The target is the ATPase component of an ABC-type metal ion transport system from Chthonomonas, or possibly one domain of it.

Target sequence: MASKRSVRVRLDYPLNRVAEPVVYHLVTEFRLVPNIRRAQIDSRVGGWIALELDGSEEDLEAAMNYLNDLGITVTPIDETEDWNV

Starting nanobody binder, numbered sequentially along its chain: QVQLVETGGGLVQAGGSLRLSCVASGGALSDYNAGWFRQAPGKERDFVAGINKSGTQTYYQDSVKGRFTISRDNAKNTVYLQMNSLKPEDTAVYYCKASRSLIVLLGDGEAVWGRGTLVTVSS

This is the structural model for those sequences.
């Protein structure tokens, strides 16, 4: 039985990836459940999304590969930080 | 199960550099994702940096990006943390962590931990 895991990350998009439907792919291709806490998307400076991703370890690891292949910077977030504001 | 020992901690002036080493025994570290966490007095253990098994993906806490570099040398069964431009807020006990799961390495779950090495950055 695959273990369900949660990971809390901030995703930073380069400008050329702002239009990429990353959250859609995380759900449809990797079967993850995203819980978006904060986001800021701007076509001139790029964007970022702070979210919790829930899914199997295998799906989460595959999603990390996908994000890295796109050049999206993944930053792990400590639960005690103010990202829940 | 692999066992981890950190070395390289010490006292350093602000703006200085240190290199931490995490040497593994009892198994091949190449089978593990590896990383560094730190714990300041009275605080929770916080993620600092991580590296996947192959060394092709690295992860950094915002406060250390551009100053710290994680690397691995699988032939020496060792993971390193090069810490440059050190600040007083970097003062903490630094722990090496290893897991076969990248997700556990970056977050929570059962993992292998070292005993830690103290880094003190004086102003």
């Amino acid at each position: 039985m695959a273990s369900k895991r949660s990971v809390r990350v901030r995703l930073d998009y380069p400008l050329n990836r702002v239009a990429e439907p990353v959250v859609y792919h995380l759900v449809t291709e990797f079967r993850l459940v995203p819980n978006i806490r904060r986001a800021q998307i701007d076509s001139r400076v790029g964007g970022w999304i702070a979210l919790e991703l829930d899914g199997s370890e295998e799906d989460l690891e595959a999603a990390m590969n996908y994000l890295n292949d796109l050049g999206i910077t993944v930053t792990p977030i400590d639960e005690t930080e103010d990202w829940n504001v | 199960q692999v066992q981890l020992v950190e070395t390289g901690g010490g006292l350093v002036q602000a703006g200085g550099s240190l290199r931490l080493s995490c040497v593994a025994s009892g198994g091949a570290l190449s089978d593990y994702n590896a990383g560094w966490f730190r714990q300041a007095p009275g605080k929770e253990r916080d993620f600092v940096a991580g590296i996947n098994k192959s060394g092709t993906q690295t992860y950094y806490q915002d406060s250390v990006k551009g100053r710290f570099t994680i690397s691995r040398d699988n032939a020496k069964n060792t993971v390193y943390l090069q810490m440059n431009s050190l600040k007083p807020e970097d003062t903490a006990v630094y722990y090496c962590k290893a897991s076969r799961s990248l997700i556990v390495l970056l977050g929570d779950g059962e993992a292998v931990w070292g005993r830690g090495t103290l880094v003190t950055v004086s102003s």

All structures and binding outcomes here are computed predictions rather than measurements.

## Variant 1: Y59S+S101L+G109N

In the starting design, the first baseline, binder Y59 in CDR2 hydrogen-bonds to target N68 and rests against V74. In CDR3, S101 hydrogen-bonds to target E57, and G109 grazes target R5. For this variant, the predicted strength of binding shrinks sharply. No reliable pose emerges to show which substitution is responsible.

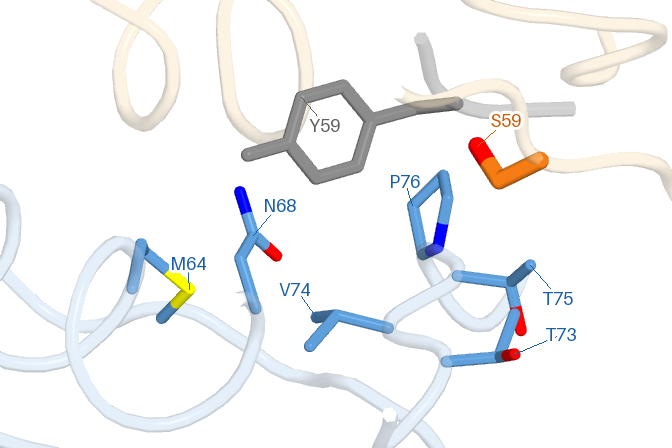
Y59S near target N68 and V74, with the old side chain gray, the new one orange and target residues blue. The close-ups each come from a single predicted structure, whose polar contacts are dashed; the text counts only contacts that most of the models share.

## Variant 2: S101H+L102H

Histidines replace binder S101, the partner of target E57, and L102, which lies against target E61 and M64. S101H+L102H greatly weakens predicted binding. The complex is uncertain, but two adjacent polar rings may fit poorly against the target helix.

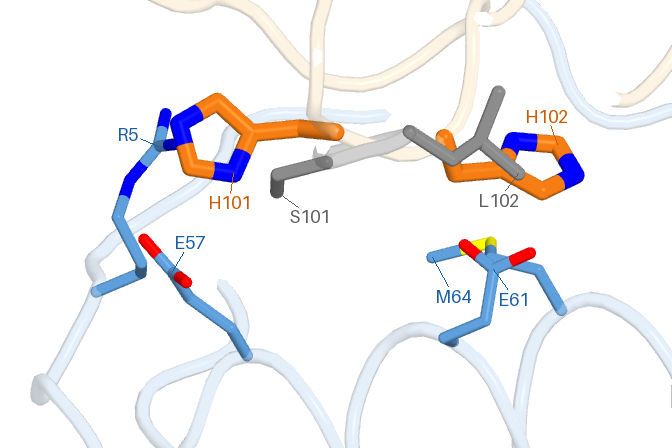
S101H and L102H beside target E57, E61 and M64.

## Variant 3: Y59R+S101N

Binder Y59 contacts target N68 and V74, and S101 bonds to target E57. The variant is expected to leave the binder far less able to bind. It finds no convincing placement; possibly a charged arginine is a poor neighbor for the target's nonpolar V74.

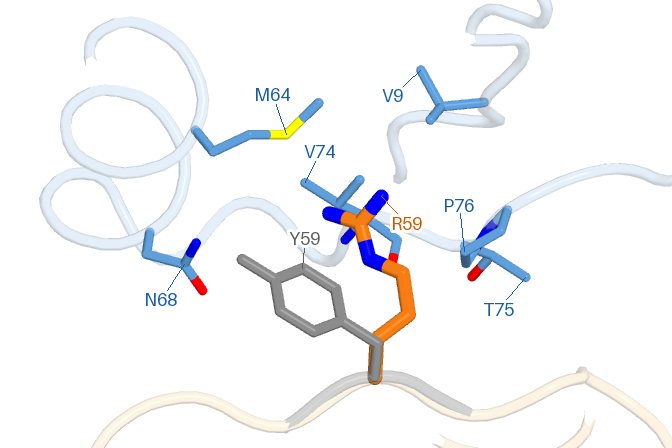
Y59R overlaid on the baseline pose, near target M64, N68 and V74.

## Variant 4: Y59H+D108E+G109D

Histidine replaces the tyrosine beside target N68 and V74, while binder D108 and G109 only brush target R5. The variant is predicted to lose much of its affinity. Its geometry is unresolved, and extra negative charge near that arginine is evidently not enough to hold it.

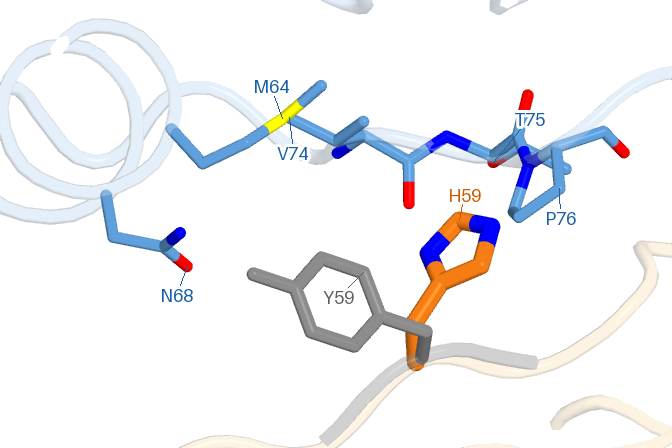
Y59H overlaid on the baseline pose, near target N68 and V74.

## Variant 5: Y59L+S101L

Leucines remove the hydroxyls that link binder Y59 to target N68 and S101 to target E57. Consider this pair, which improves modeled binding and becomes the baseline.

L59 lies against target V74 and P76, and L101 against target E57 and E61. Binder T56 takes up a hydrogen bond to target N68, and I103 trades target M64 for V7 and E57, though Q57 loses its bond to target N65. Leucine probably suits the nonpolar strand surface better than serine, arginine or histidine. S101L also appears in variant 1, so it cannot ensure a gain alone.

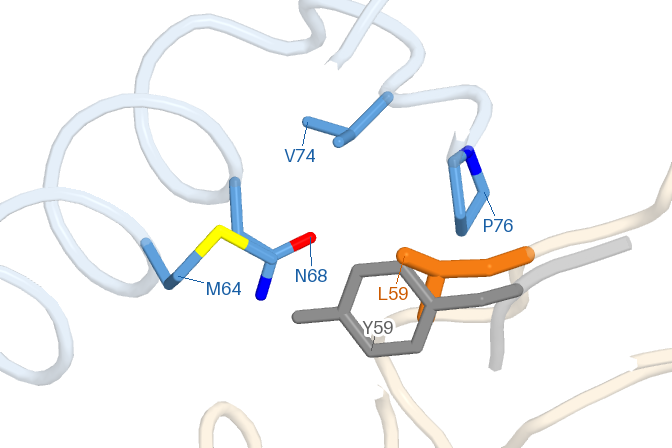
Y59L among target M64, N68, V74 and P76.

## Variant 6: L101S+G107F+D108G

Binder L101 rests on target E57 and E61, G107 skims target R5, and D108 has a backbone hydrogen bond to that arginine. For this variant, the computed strength of binding grows, and all three substitutions enter the baseline.

F107 covers target V7, V9 and P76 and adds a backbone hydrogen bond to R5. Binder G108 keeps its own backbone bond, while S101 makes little contact. Covering the hydrophobic strand surface plausibly outweighs the packing lost at 101.

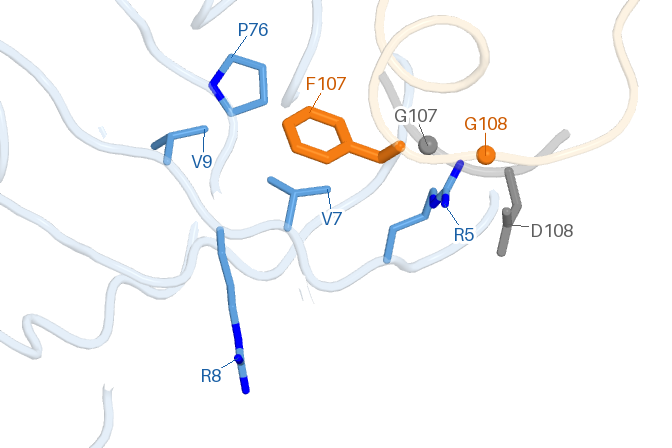
G107F and D108G beside target R5, V7, V9 and P76.

## Variant 7: N33T+L102R+I103L

Binder N33 in CDR1 hardly reaches target E61. L102 contacts target E61 and M64, and I103 nestles among target R5, E57, L60, E61 and M64. Together the substitutions severely weaken predicted binding. No dependable pose results, but the helix may need nonpolar shape at 102 and 103 more than an opposite charge.

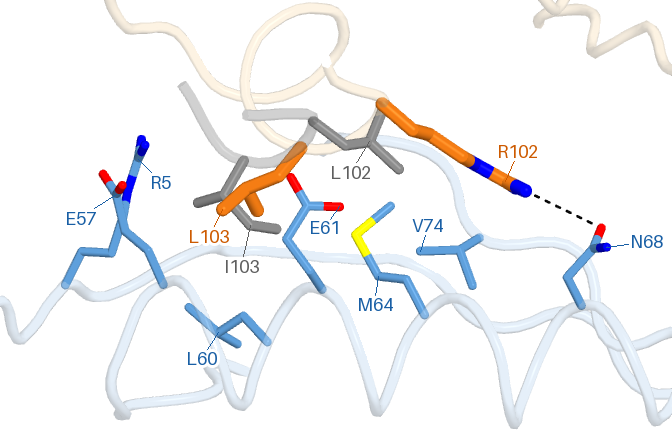
L102R and I103L near target L60, E61 and M64.

## Variant 8: T56V+L102I+G108D

Binder T56 and G108 make backbone hydrogen bonds to target N68 and R5, respectively, and L102 leans on target E61 and M64. The variant is expected to leave the binder much less able to bind. With no settled complex, the cause remains open.

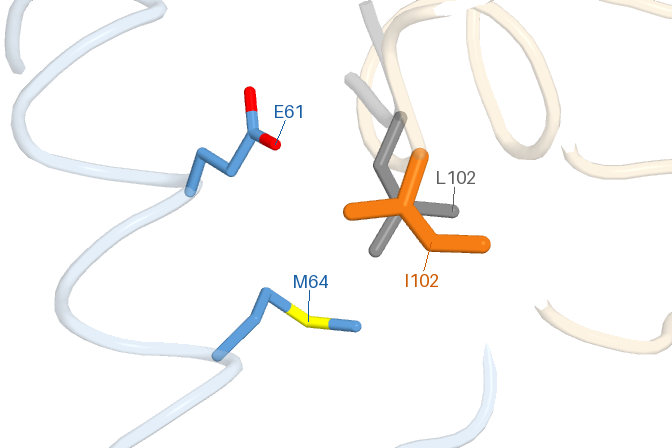
L102I beside target E61 and M64.

## Variant 9: L59I+G108D

Binder L59 spans target V74 and P76, and G108 has its backbone bond to target R5. The variant is predicted to lose affinity. I59 keeps only target P76. D108 retains the bond to target R5, but binder F107 loses its own. Either the earlier branching of isoleucine or the loss of glycine's flexibility could explain the decline.

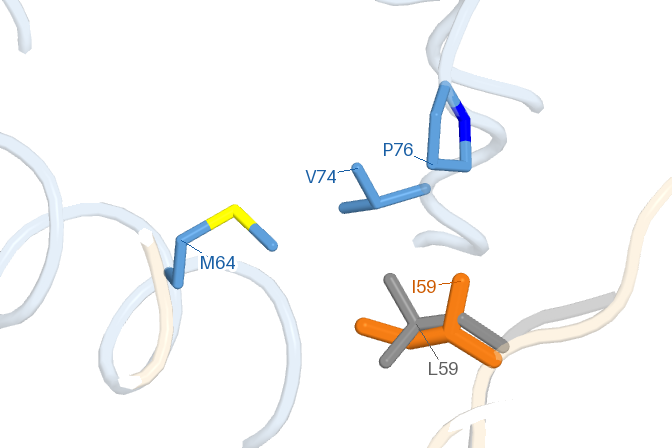
L59I near target M64, V74 and P76.

## Variant 10: T56D+L102P+G108T

Binder T56, L102 and G108 meet target N68, the E61/M64 pair and R5, respectively. Consider this combination, which greatly worsens modeled binding. No clear pose forms. Proline may distort CDR3, although its effect cannot be separated from the others.

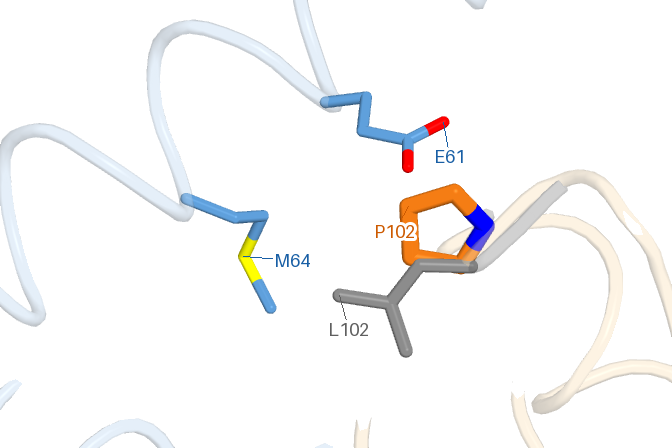
L102P overlaid on the baseline pose, beside target E61 and M64.

## Variant 11: T56G+S101G+I103V

Three binder side chains get smaller: T56 at target N68, S101 lightly touching target E57 and E61, and I103 between target R5 and the helix. For this variant, the predicted strength of binding shrinks steeply.

G56 loses the hydrogen bond. V103 keeps target L60 and E61, adding a backbone bond to the latter, but no longer lies against R5, E57 or M64. The interface is probably underfilled.

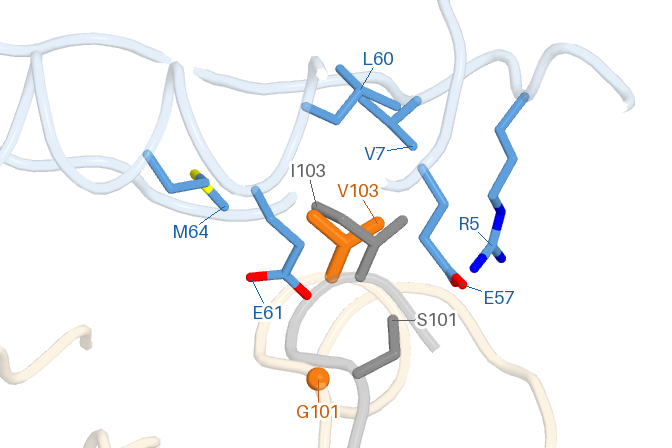
I103V and S101G near target E57, L60, E61 and M64.

## Variant 12: T56N+L102T

Binder T56 bonds to target N68, and L102 covers target E61 and M64. T56N+L102T strongly weakens computed binding.

N56 has no lasting contact. T102 hydrogen-bonds to target E61 but leaves M64, and binder D62 loses its salt bridge to target R10. The new hydrogen bonds apparently do not repay these losses.

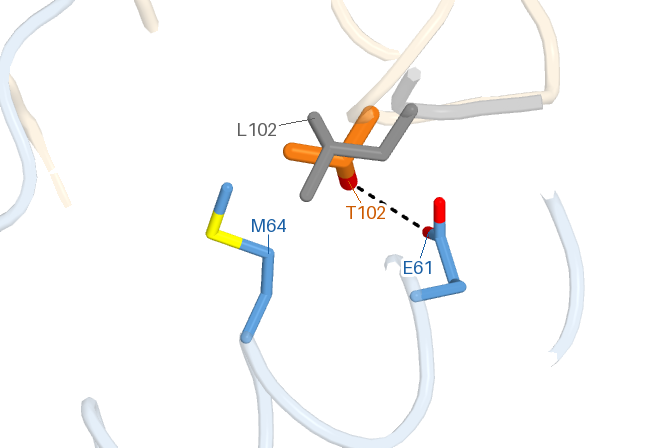
L102T beside target E61 and M64.

## Variant 13: S101K+L102I+F107I

Binder S101 scarcely meets target E57 and E61, L102 rests on target E61 and M64, and F107 covers target V7, V9 and P76. The variant is expected to leave the binder better able to bind, and it becomes the baseline.

K101 lies along target E57 and E61 and forms salt bridges with E57 and E58. I102 keeps target M64 and makes a backbone hydrogen bond to E61. I107 sits against target R5 and V7, retaining the backbone bond. Charge pairing with the acidic helix is a likely contributor. L102I, also present in variant 8, is acceptable in this setting.

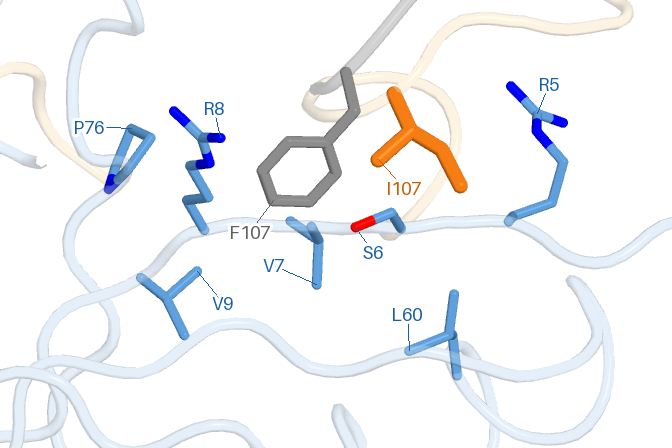
F107I near target R5, V7, V9 and P76.

## Variant 14: Q57M+K101S

Binder Q57 hydrogen-bonds to the backbone of target M64 and touches N68, while K101 pairs with target E57 and E58. The variant is predicted to lose a great deal of affinity.

M57 contacts both former partners without the hydrogen bond, S101 forms no salt bridges, and binder I102 slips off target M64. This supports a role for the lysine, though Q57M may share the blame.

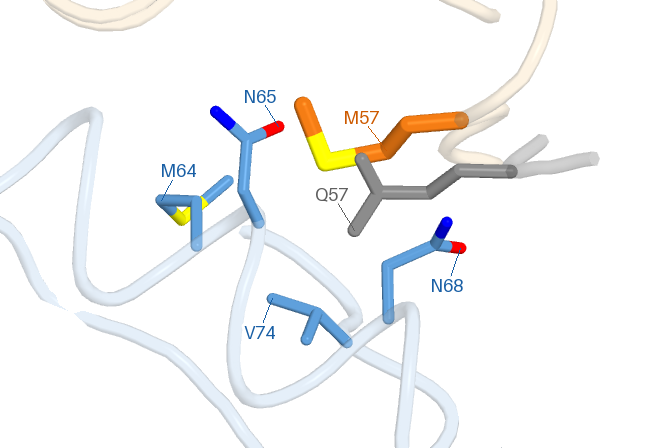
Q57M beside target M64, N65 and N68.

## Variant 15: I102Y+L106I

Binder I102 engages target E61 and M64, and L106 lies on target V7 and P76. Consider this pair, which worsens modeled binding by a wide margin. No trustworthy pose remains. Tyrosine may be too bulky, or altered branching at 106 may spoil the fit.

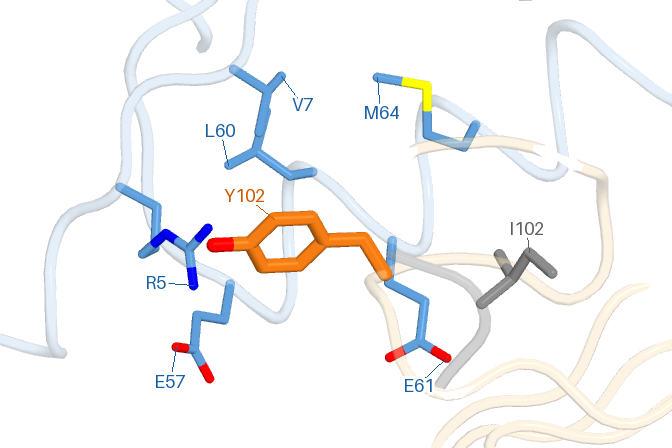
I102Y near target E61 and M64.

## Variant 16: T56D+Q57T

Binder T56 hydrogen-bonds to target N68, and Q57 to the backbone of target M64. For this variant, the predicted strength of binding shrinks greatly.

Both bonds disappear, although T57 still touches target N68, and binder K101 loses its salt bridge to target E58. Threonine is probably too short at 57, and aspartate may be unwelcome beside an acidic helix.

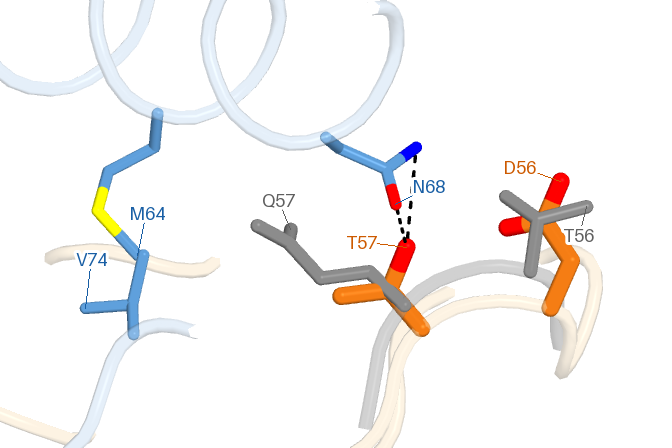
T56D and Q57T near target M64 and N68.

## What the predictions favor

The best design is variant 13, predicted to bind far better than the start. It carries Y59L+S101K+L102I+G107I+D108G.

Final sequence: QVQLVETGGGLVQAGGSLRLSCVASGGALSDYNAGWFRQAPGKERDFVAGINKSGTQTLYQDSVKGRFTISRDNAKNTVYLQMNSLKPEDTAVYYCKASRKIIVLLIGGEAVWGRGTLVTVSS

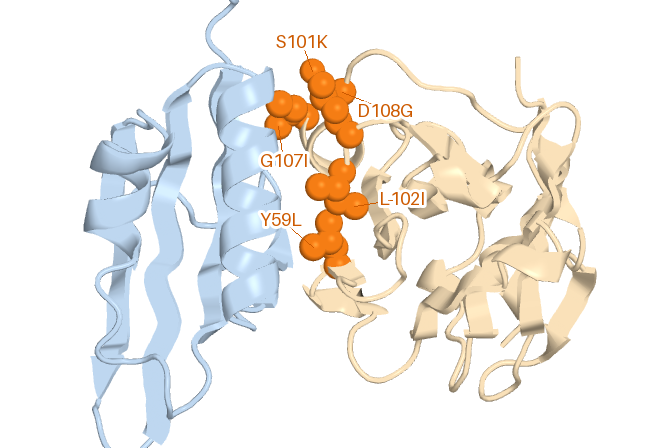
The final complex, with the target pale blue, the binder pale orange and side chains that differ from the start as orange spheres.

The predictions favor a binder that covers the target's nonpolar V7, L60, M64, V74 and P76. That means leucine at binder positions 59 and 106, leucine or isoleucine at 102, isoleucine at 103, and isoleucine or phenylalanine at 107.

Polar contacts surround this core. Binder K101 pairs with target E57 and E58, T56 and Q57 hydrogen-bond to the helix, and I107 and G108 make backbone bonds to target R5. Framework F47 meets target P76 and D62 pairs with target R10, though neither is varied.

The predictions disfavor polar residues at 59; polar, aromatic or proline residues at 102; a smaller side chain at 103; and replacement of T56, Q57 or G108. Because every variant combines substitutions, these preferences remain inferences about groups of changes.